User: How does a small protein grip a mostly helical surface where aliphatic side chains lie among hydroxyl groups and a few charges? That is the problem posed by this site on the replicative DNA helicase from Rickettsieae.

Target sequence: MEKDLAKIAPSNIQAEQMILGAILINNRALYNINEFLLPEHFYEPLHGKIYKSINLIISKGISATVISLKNMLGNEPSFDEIGGVDYLAKLTTLALSIVNVNEYGKIVYDLALRRYLIEIGEKIVTNAYSSTLADTAISQIETAESQLYDLGANGIIY

Starting minibinder: MREELLARMRATYRRDAKGDPLGTERLSSFERQMAATDDPAELRAIYARHASAMQNLIDVLNL

Computed backbone of the complex, before any changes:
Amino acid sequence: MEKDLAKIAPSNIQAEQMILGAILINNRALYNINEFLLPEHFYEPLHGKIYKSINLIISKGISATVISLKNMLGNEPSFDEIGGVDYLAKLTTLALSIVNVNEYGKIVYDLALRRYLIEIGEKIVTNAYSSTLADTAISQIETAESQLYDLGANGIIY
Amino acid sequence: MREELLARMRATYRRDAKGDPLGTERLSSFERQMAATDDPAELRAIYARHASAMQNLIDVLNL
């Protein structure tokens, strides 16, 4: 099937960069998205770590800056590999024109939910082909229902 | 107000970020955004945002 040639998970790295840059420019921007956006919603794992670090720093009453993030992320090999503090400077440059971080947060959130939906769908198909009698069709339905409910209620699956 | 804020950002660039490609781009972006509005509240918001970004760059350059 021709559609399988473009197996790219739903993601928007530029939207992730704009969010992080906007928060570094003005830490108050975090409060526009932190009620729904989790570190797990970032497609790029390093972006998730940066976002988690920002939340932690701000929760301690400290400003999230290039310096405080470097201190938090200094032992992360992926941070050094992407350029370390130079990458953080790039993020702030990309976000200089951003007006509405909430809209970028909704984009990243929606794409993350789409990745979870793909994951759930793949499990449904895989489990349906299973030959084990211990995993009944009714049990598979209940599992899928639970996963979809958790996704809708919590924005994440376990 | 625009001319004062432009002068401040240009001075910061010349003092602390002169010659850096990101600093040059940020100054150009700042100048374009400042030219696009006459609203004093918007001018102040543009300056605050760009000053924060320029300070982040200066911190990187000093490491």
């Amino acid at each position: 099937m021709e559609k399988d040639l473009a197996k790219i998970a739903p993601s928007n790295i530029q939207a992730e960069q704009m969010i992080l840059g906007a928060i570094l420019i003005n830490n108050r921007a975090l409060y526009n998205i932190n009620e729904f956006l989790l570190p797990e919603h970032f497609y790029e794992p390093l972006h998730g770590k940066i976002y988690k670090s920002i939340n932690l720093i701000i929760s301690k009453g400290i400003s999230a800056t290039v310096i405080s993030l470097k201190n938090m992320l200094g032992n992360e090999p992926s941070f050094d590999e992407i350029g370390g503090v130079d990458y953080l400077a790039k993020l702030t440059t990309l976000a200089l024109s951003i007006v509405n971080v909430n809209e970028y947060g909704k984009i990243v959130y929606d794409l993350a939910l789409r990745r979870y939906l793909i994951e759930i769908g793949e499990k449904i198909v895989t489990n349906a082909y299973s030959s084990t009698l211990a995993d009944t069709a009714i049990s598979q339905i209940e599992t899928a229902e639970s996963q979809l409910y958790d996704l809708g209620a919590n924005g994440i699956i376990y | 107000m625009r001319e004062e804020l432009l002068a401040r950002m240009r001075a910061t660039y010349r003092r602390d970020a002169k010659g850096d490609p990101l600093g040059t781009e940020r100054l150009s972006s700042f100048e374009r955004q400042m030219a696009a509005t006459d609203d004093p509240a918007e001018l102040r918001a543009i300056y605050a945002r760009h000053a924060s970004a320029m300070q982040n760059l200066i911190d990187v350059l000093n490491l």

Expert: It has to cover nonpolar surface without stranding polar groups away from water. All structures and binding changes here are computed by a model, not measured in the lab. Each variant is compared with the reference, the best design so far. That is initially the starting minibinder, which the model cannot place reliably on the target.

User: Evaluate the effect of Asn56Lys on the binder's affinity.

Expert: Predicted affinity decreases. A neutral amide in the binder's third helix becomes a long, positive side chain. Neither version docks convincingly, so contacts cannot explain the drop.

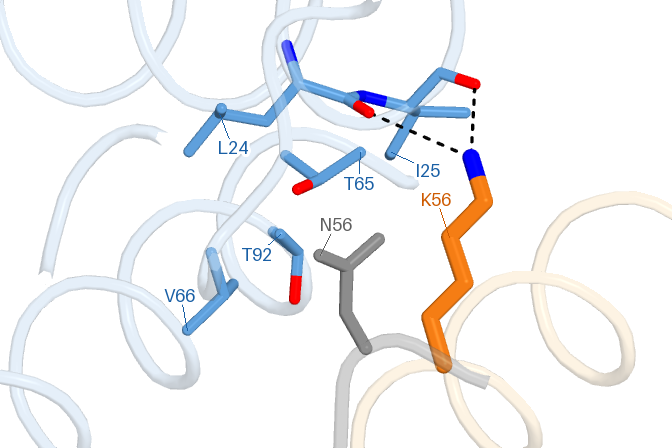
Asn56Lys near target Leu24, Val66 and Thr92, with the old side chain gray, the new one orange and target residues blue. In every panel, a dashed line is a polar contact in that particular model; some don't hold up in repeat predictions, and the text doesn't count them.

User: True or false: the Glu25Trp variant would outperform the reference.

Expert: False, it is predicted to underperform. Trading an acid in the second helix for a large aromatic ring adds nonpolar surface, but the binder's placement stays uncertain.

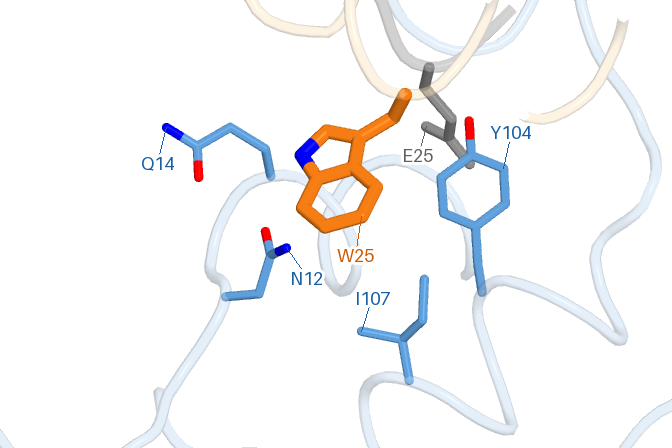
Glu25Trp with target Asn12, Gln14, Tyr104 and Ile107, the old binder overlaid on the new pose.

User: Does the Ala53Tyr variant bind less well than the reference?

Expert: Yes, less well in the prediction. A methyl group in the third helix grows into a phenol, with no dependable binding mode to show why that hurts.

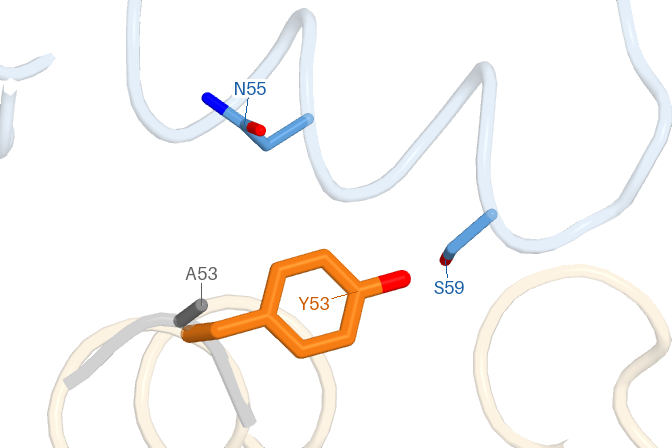
Ala53Tyr with target Asn55 and Ser59, the old binder overlaid on the new pose.

User: What does Val60Asn do to affinity?

Expert: Computed affinity falls. Late in the third helix, a nonpolar side chain becomes a polar amide. Lost hydrophobic surface could matter, but the docking is too uncertain to tell.

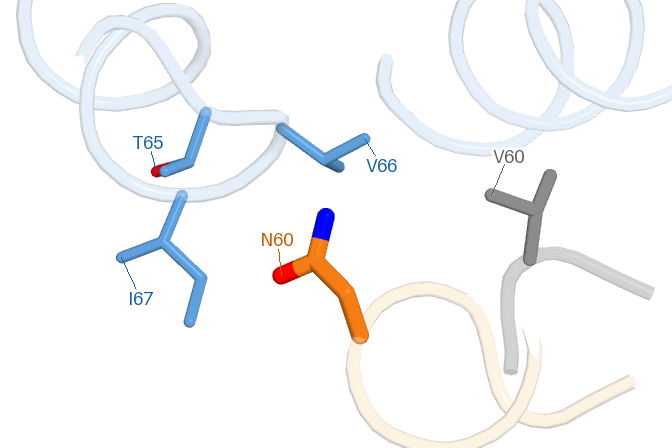
Val60Asn with target Thr65, Val66 and Ile67, the old binder overlaid on the new pose.

User: True or false: Arg49Lys would improve on the reference.

Expert: False, the two are predicted to roughly tie. The swap keeps a positive charge in the third helix and leaves the pose unresolved.

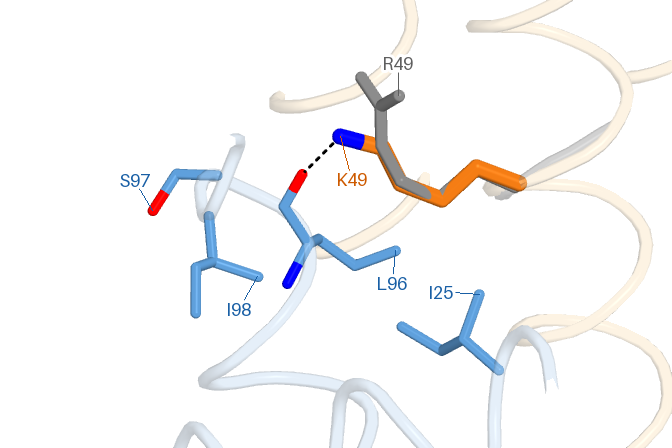
Arg49Lys with target Ile25, Leu96, Ser97 and Ile98.

User: Is Asp59Asn a weaker binder than the reference?

Expert: Yes, the model expects weaker binding. This removes a negative charge from the third helix while keeping nearly the same shape. There are no trustworthy contacts to compare.

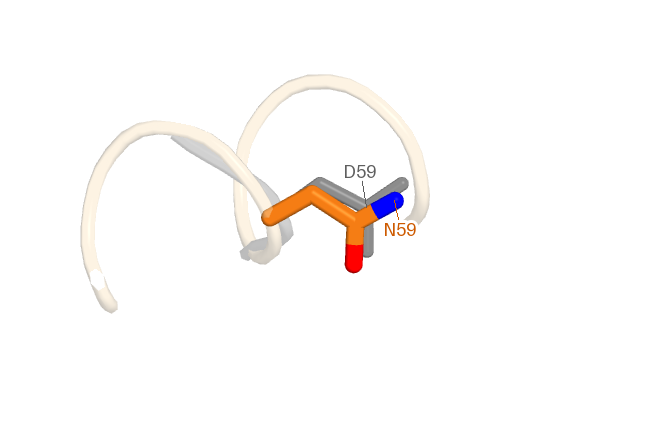
Asp59Asn, with the old binder overlaid on the new pose and no target residue near enough to draw.

User: Evaluate the effect of Ala53Asn.

Expert: Predicted affinity decreases. Asparagine is more polar than alanine and less suited to a helix, but without a settled pose the cause is unclear. The starting design remains the reference.

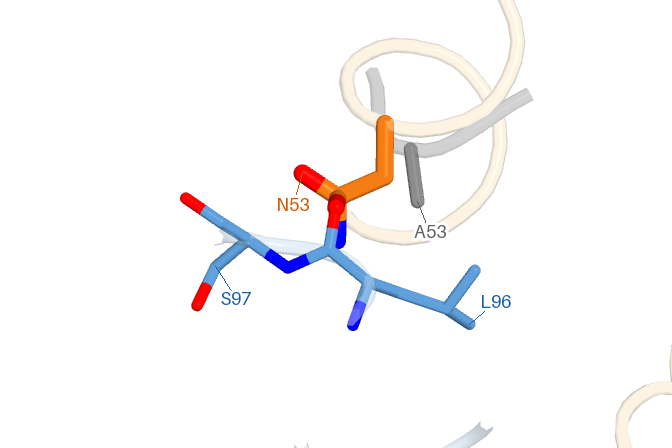
Ala53Asn with target Leu96 and Ser97, the old binder overlaid on the new pose.

User: True or false: the Lys18Pro variant would outperform the reference.

Expert: True, by a large predicted margin, and it becomes the reference. The binder now has a defined pose, yet Pro18, in the loop before the second helix, makes no consistent contact with the target. Proline restricts backbone rotation, so it may help indirectly by steadying the loop and the neighboring helices.

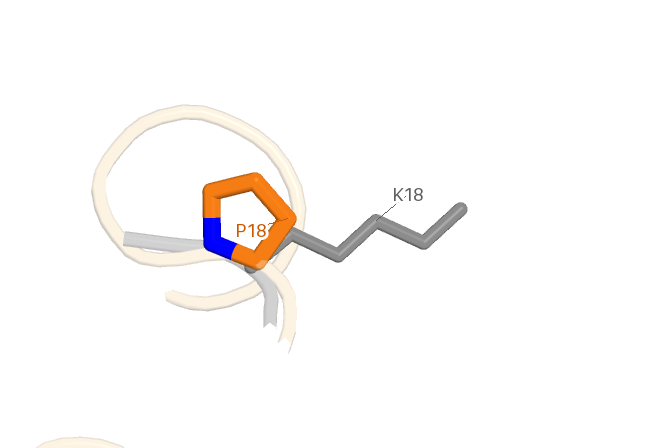
Lys18Pro, with no target residue near enough to draw.

User: With Pro18 in place, does Asp59Asn bind less well than the reference?

Expert: Yes, far less well in the prediction. The binder's Asp59 rests against target Val66 and Ile67, and with asparagine the model can no longer place the binder reliably. The shapes are so similar that the charge may matter, although no salt bridge appears to account for it.

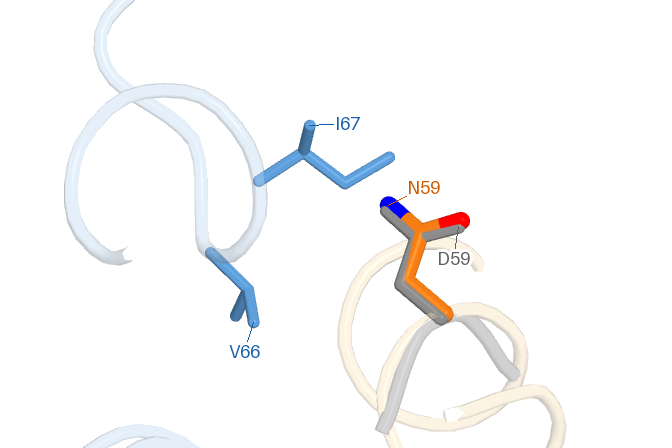
Asp59Asn with target Val66 and Ile67.

User: How does Asp59Ala affect affinity?

Expert: Computed affinity drops sharply, and the defined pose is again lost. A methyl group might seem a better neighbor for target Val66 and Ile67, but neither it nor an amide substitutes for aspartate. Both remove the carboxylate, which suggests that it has a role these contacts do not reveal.

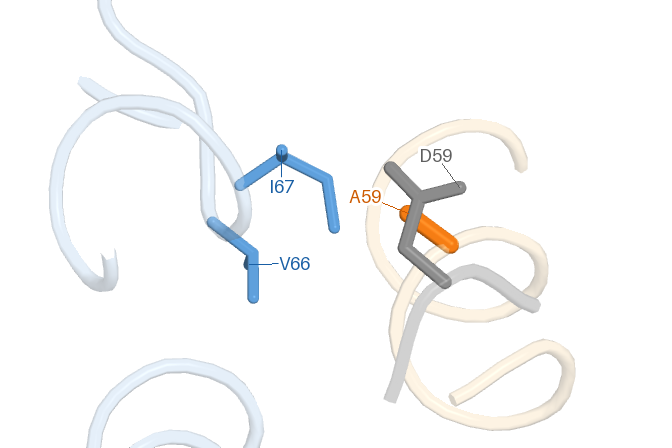
Asp59Ala with target Val66 and Ile67.

User: True or false: Leu63Trp would beat the reference.

Expert: False, it is predicted to do far worse. Leu63, the binder's last residue, lies just beyond the third helix and touches target Val85. Tryptophan keeps that contact and reaches target Lys70, while binder Ala53 gains target Leu96. These additions do not explain the loss, though the bulky ring may fit this edge poorly.

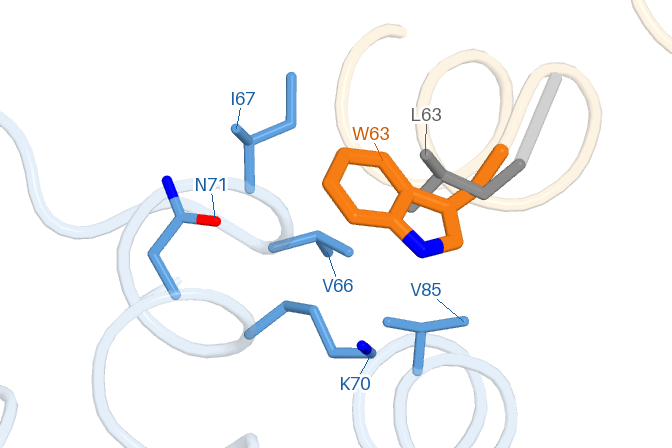
Leu63Trp with target Val66, Ile67, Lys70, Asn71 and Val85.

User: Does the Arg26Ala variant bind less well than the reference?

Expert: No, it is predicted to bind better, and the mutation is carried forward. From the second helix, Arg26 hydrogen-bonds to target Thr92, Thr93 and the backbone of Ala89, and leans against Thr93 and Leu96. Alanine only grazes Leu96.

The interface also rearranges. Binder Leu22, Ser52 and Ala53 pick up target Lys90, Ile25 and Leu96, respectively. Binder Arg49 loses its hydrogen bond to the target's Leu96 backbone, Asn56 loses one to Thr92, and Val60 leaves Ala89. Arginine's bonds may not repay the cost of burying a large charged group, and removing it could let the helices settle more comfortably.

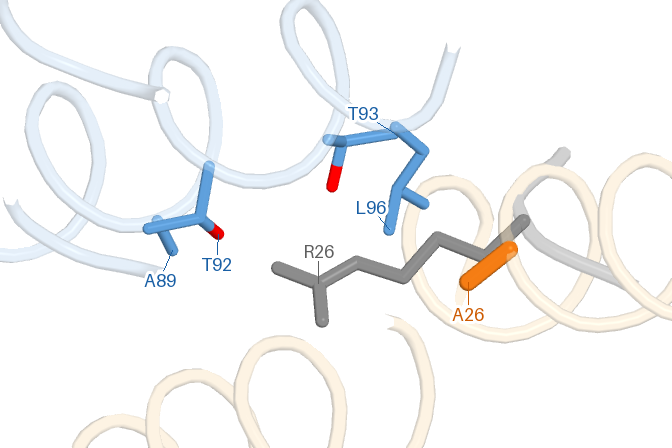
Arg26Ala with target Ala89, Thr92, Thr93 and Leu96.

User: Evaluate the effect of Asn56Phe.

Expert: Predicted affinity increases, making this the new reference. The binder's Asn56 touches target Val66 and hydrogen-bonds to its backbone. Phenylalanine gives up that bond but nestles among target Leu24, Thr65, Val66, Leu88, Ala89 and Thr92. Filling this largely nonpolar pocket probably outweighs the lost bond, and a preference for nonpolar groups would also fit the earlier result with lysine.

Nearby, binder Ala53, Asp59 and Val60 gain target Ile25, Val66 and Ala89, respectively. Target Ile67 loses touch with binder Asp59 and Leu63, and target Lys70 with Leu63.

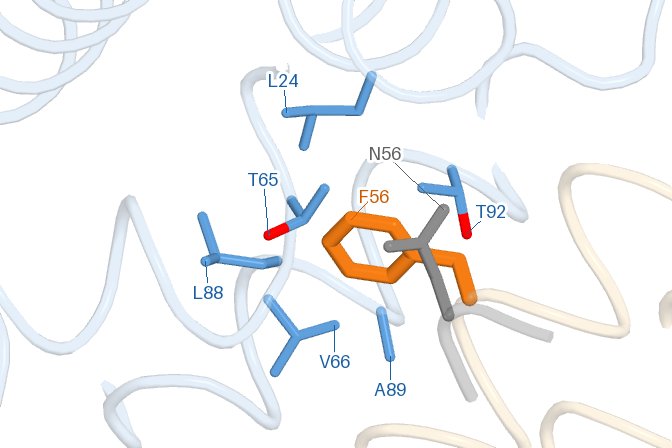
Asn56Phe with target Leu24, Thr65, Val66, Leu88, Ala89 and Thr92.

User: True or false: the Ser52Tyr variant would outperform the reference.

Expert: False, its predicted binding is far worse. Ser52, one turn before Phe56 in the third helix, touches target Ile25 and hydrogen-bonds to its backbone. Tyrosine keeps the contact but not the bond, and binder Phe56 loses target Thr65. Its hydroxyl probably extends too far to replace serine's, and its ring may disturb the neighboring fit.

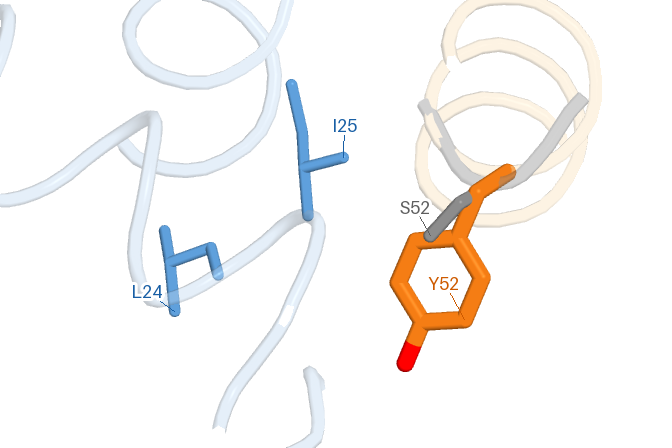
Ser52Tyr with target Leu24 and Ile25.

User: Is Arg49Tyr a weaker binder than the reference?

Expert: No, it is expected to bind about as well, so the reference stays. The binder's Arg49 touches only target Ile25, whereas tyrosine also reaches Leu96 and Ile98 and hydrogen-bonds to the Ala95 backbone. Binder Ala26 and Ser29 gain contact with target Leu96, and binder His50 bonds to its backbone. Meanwhile, binder Ala53 loses target Leu96 and binder Val60 loses target Asp86. The gains and losses may cancel, so a longer list of contacts need not mean a better design.

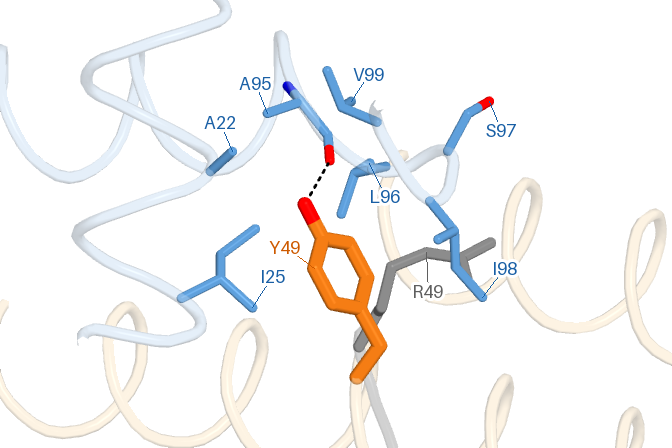
Arg49Tyr with target Ile25, Ala95, Leu96 and Ile98 among the residues drawn.

User: What does Ala53Tyr do to affinity on the current reference?

Expert: Computed affinity falls steeply. The binder's Ala53 sits against target Ile25 and Leu96. Tyrosine keeps Leu96 but leaves Ile25 for Thr92 and Thr93, hydrogen-bonding to the latter. Binder Ser52 loses its bond to the target backbone, and binder Leu22 and Val60 lose target Lys90 and Asp86, respectively. Such scattered losses suggest that the ring wedges the surfaces apart. A need for a small side chain would also fit the earlier tyrosine and asparagine results here.

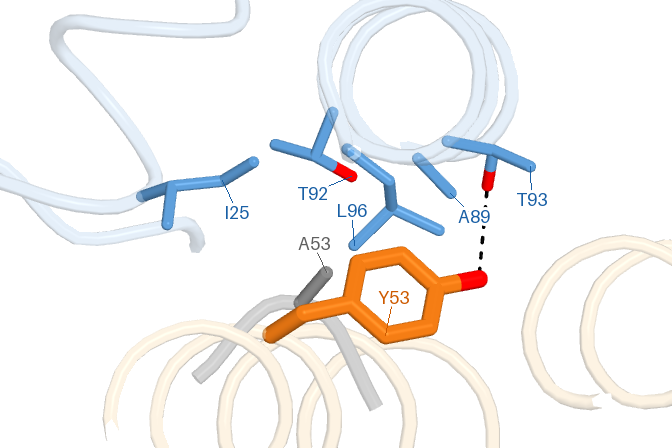
Ala53Tyr with target Ile25, Ala89, Thr92, Thr93 and Leu96.

User: True or false: Ser52Ile would improve on the reference.

Expert: False, it is predicted to underperform. Isoleucine still touches target Ile25 but has no hydroxyl to bond with its backbone. Binder Gln33 also loses its hydrogen bond to the target's Leu96 backbone, and binder Phe56 loses target Thr65. Both replacements for Ser52 add bulk and sacrifice its hydrogen bond, so either factor could be responsible.

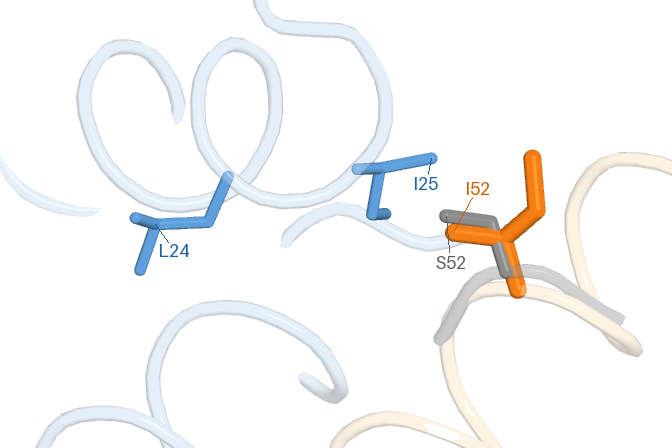
Ser52Ile with target Leu24 and Ile25.

User: Which design is best overall?

Expert: It is Lys18Pro+Arg26Ala+Asn56Phe, which has a confidently modelled interface and far better predicted binding than the start.

Final sequence: MREELLARMRATYRRDAPGDPLGTEALSSFERQMAATDDPAELRAIYARHASAMQFLIDVLNL

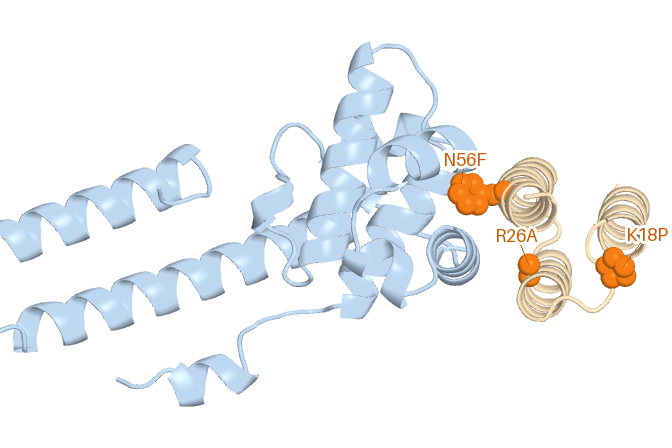
The final complex, with the target pale blue, the binder pale orange and side chains that differ from the start as orange spheres.

User: What does this target want from a binder?

Expert: The predictions favor an interface carried mainly by the binder's third helix. At its center, aromatic Phe56 fills the pocket around target Leu24, Val66 and Leu88. Beside it, small Ala53 fits against target Ile25 and Leu96, and Ser52 offers a compact hydroxyl to the Ile25 backbone. Nonpolar Val60 and Leu63 cover target Val66 and Val85, while aspartate is preferred at binder position 59 for reasons the contacts leave open. Position 49 appears more tolerant.

Supporting contacts come from binder Leu22 and Glu25 around target Thr93, and from binder Gln33 and His50 at target Leu96, though most of these positions are untested. The predictions also favor alanine over arginine at binder position 26, and proline at 18, away from the interface. They argue against enlarging binder residues 52, 53 or 63, removing the charge at 59, or choosing a polar side chain for the pocket at 56.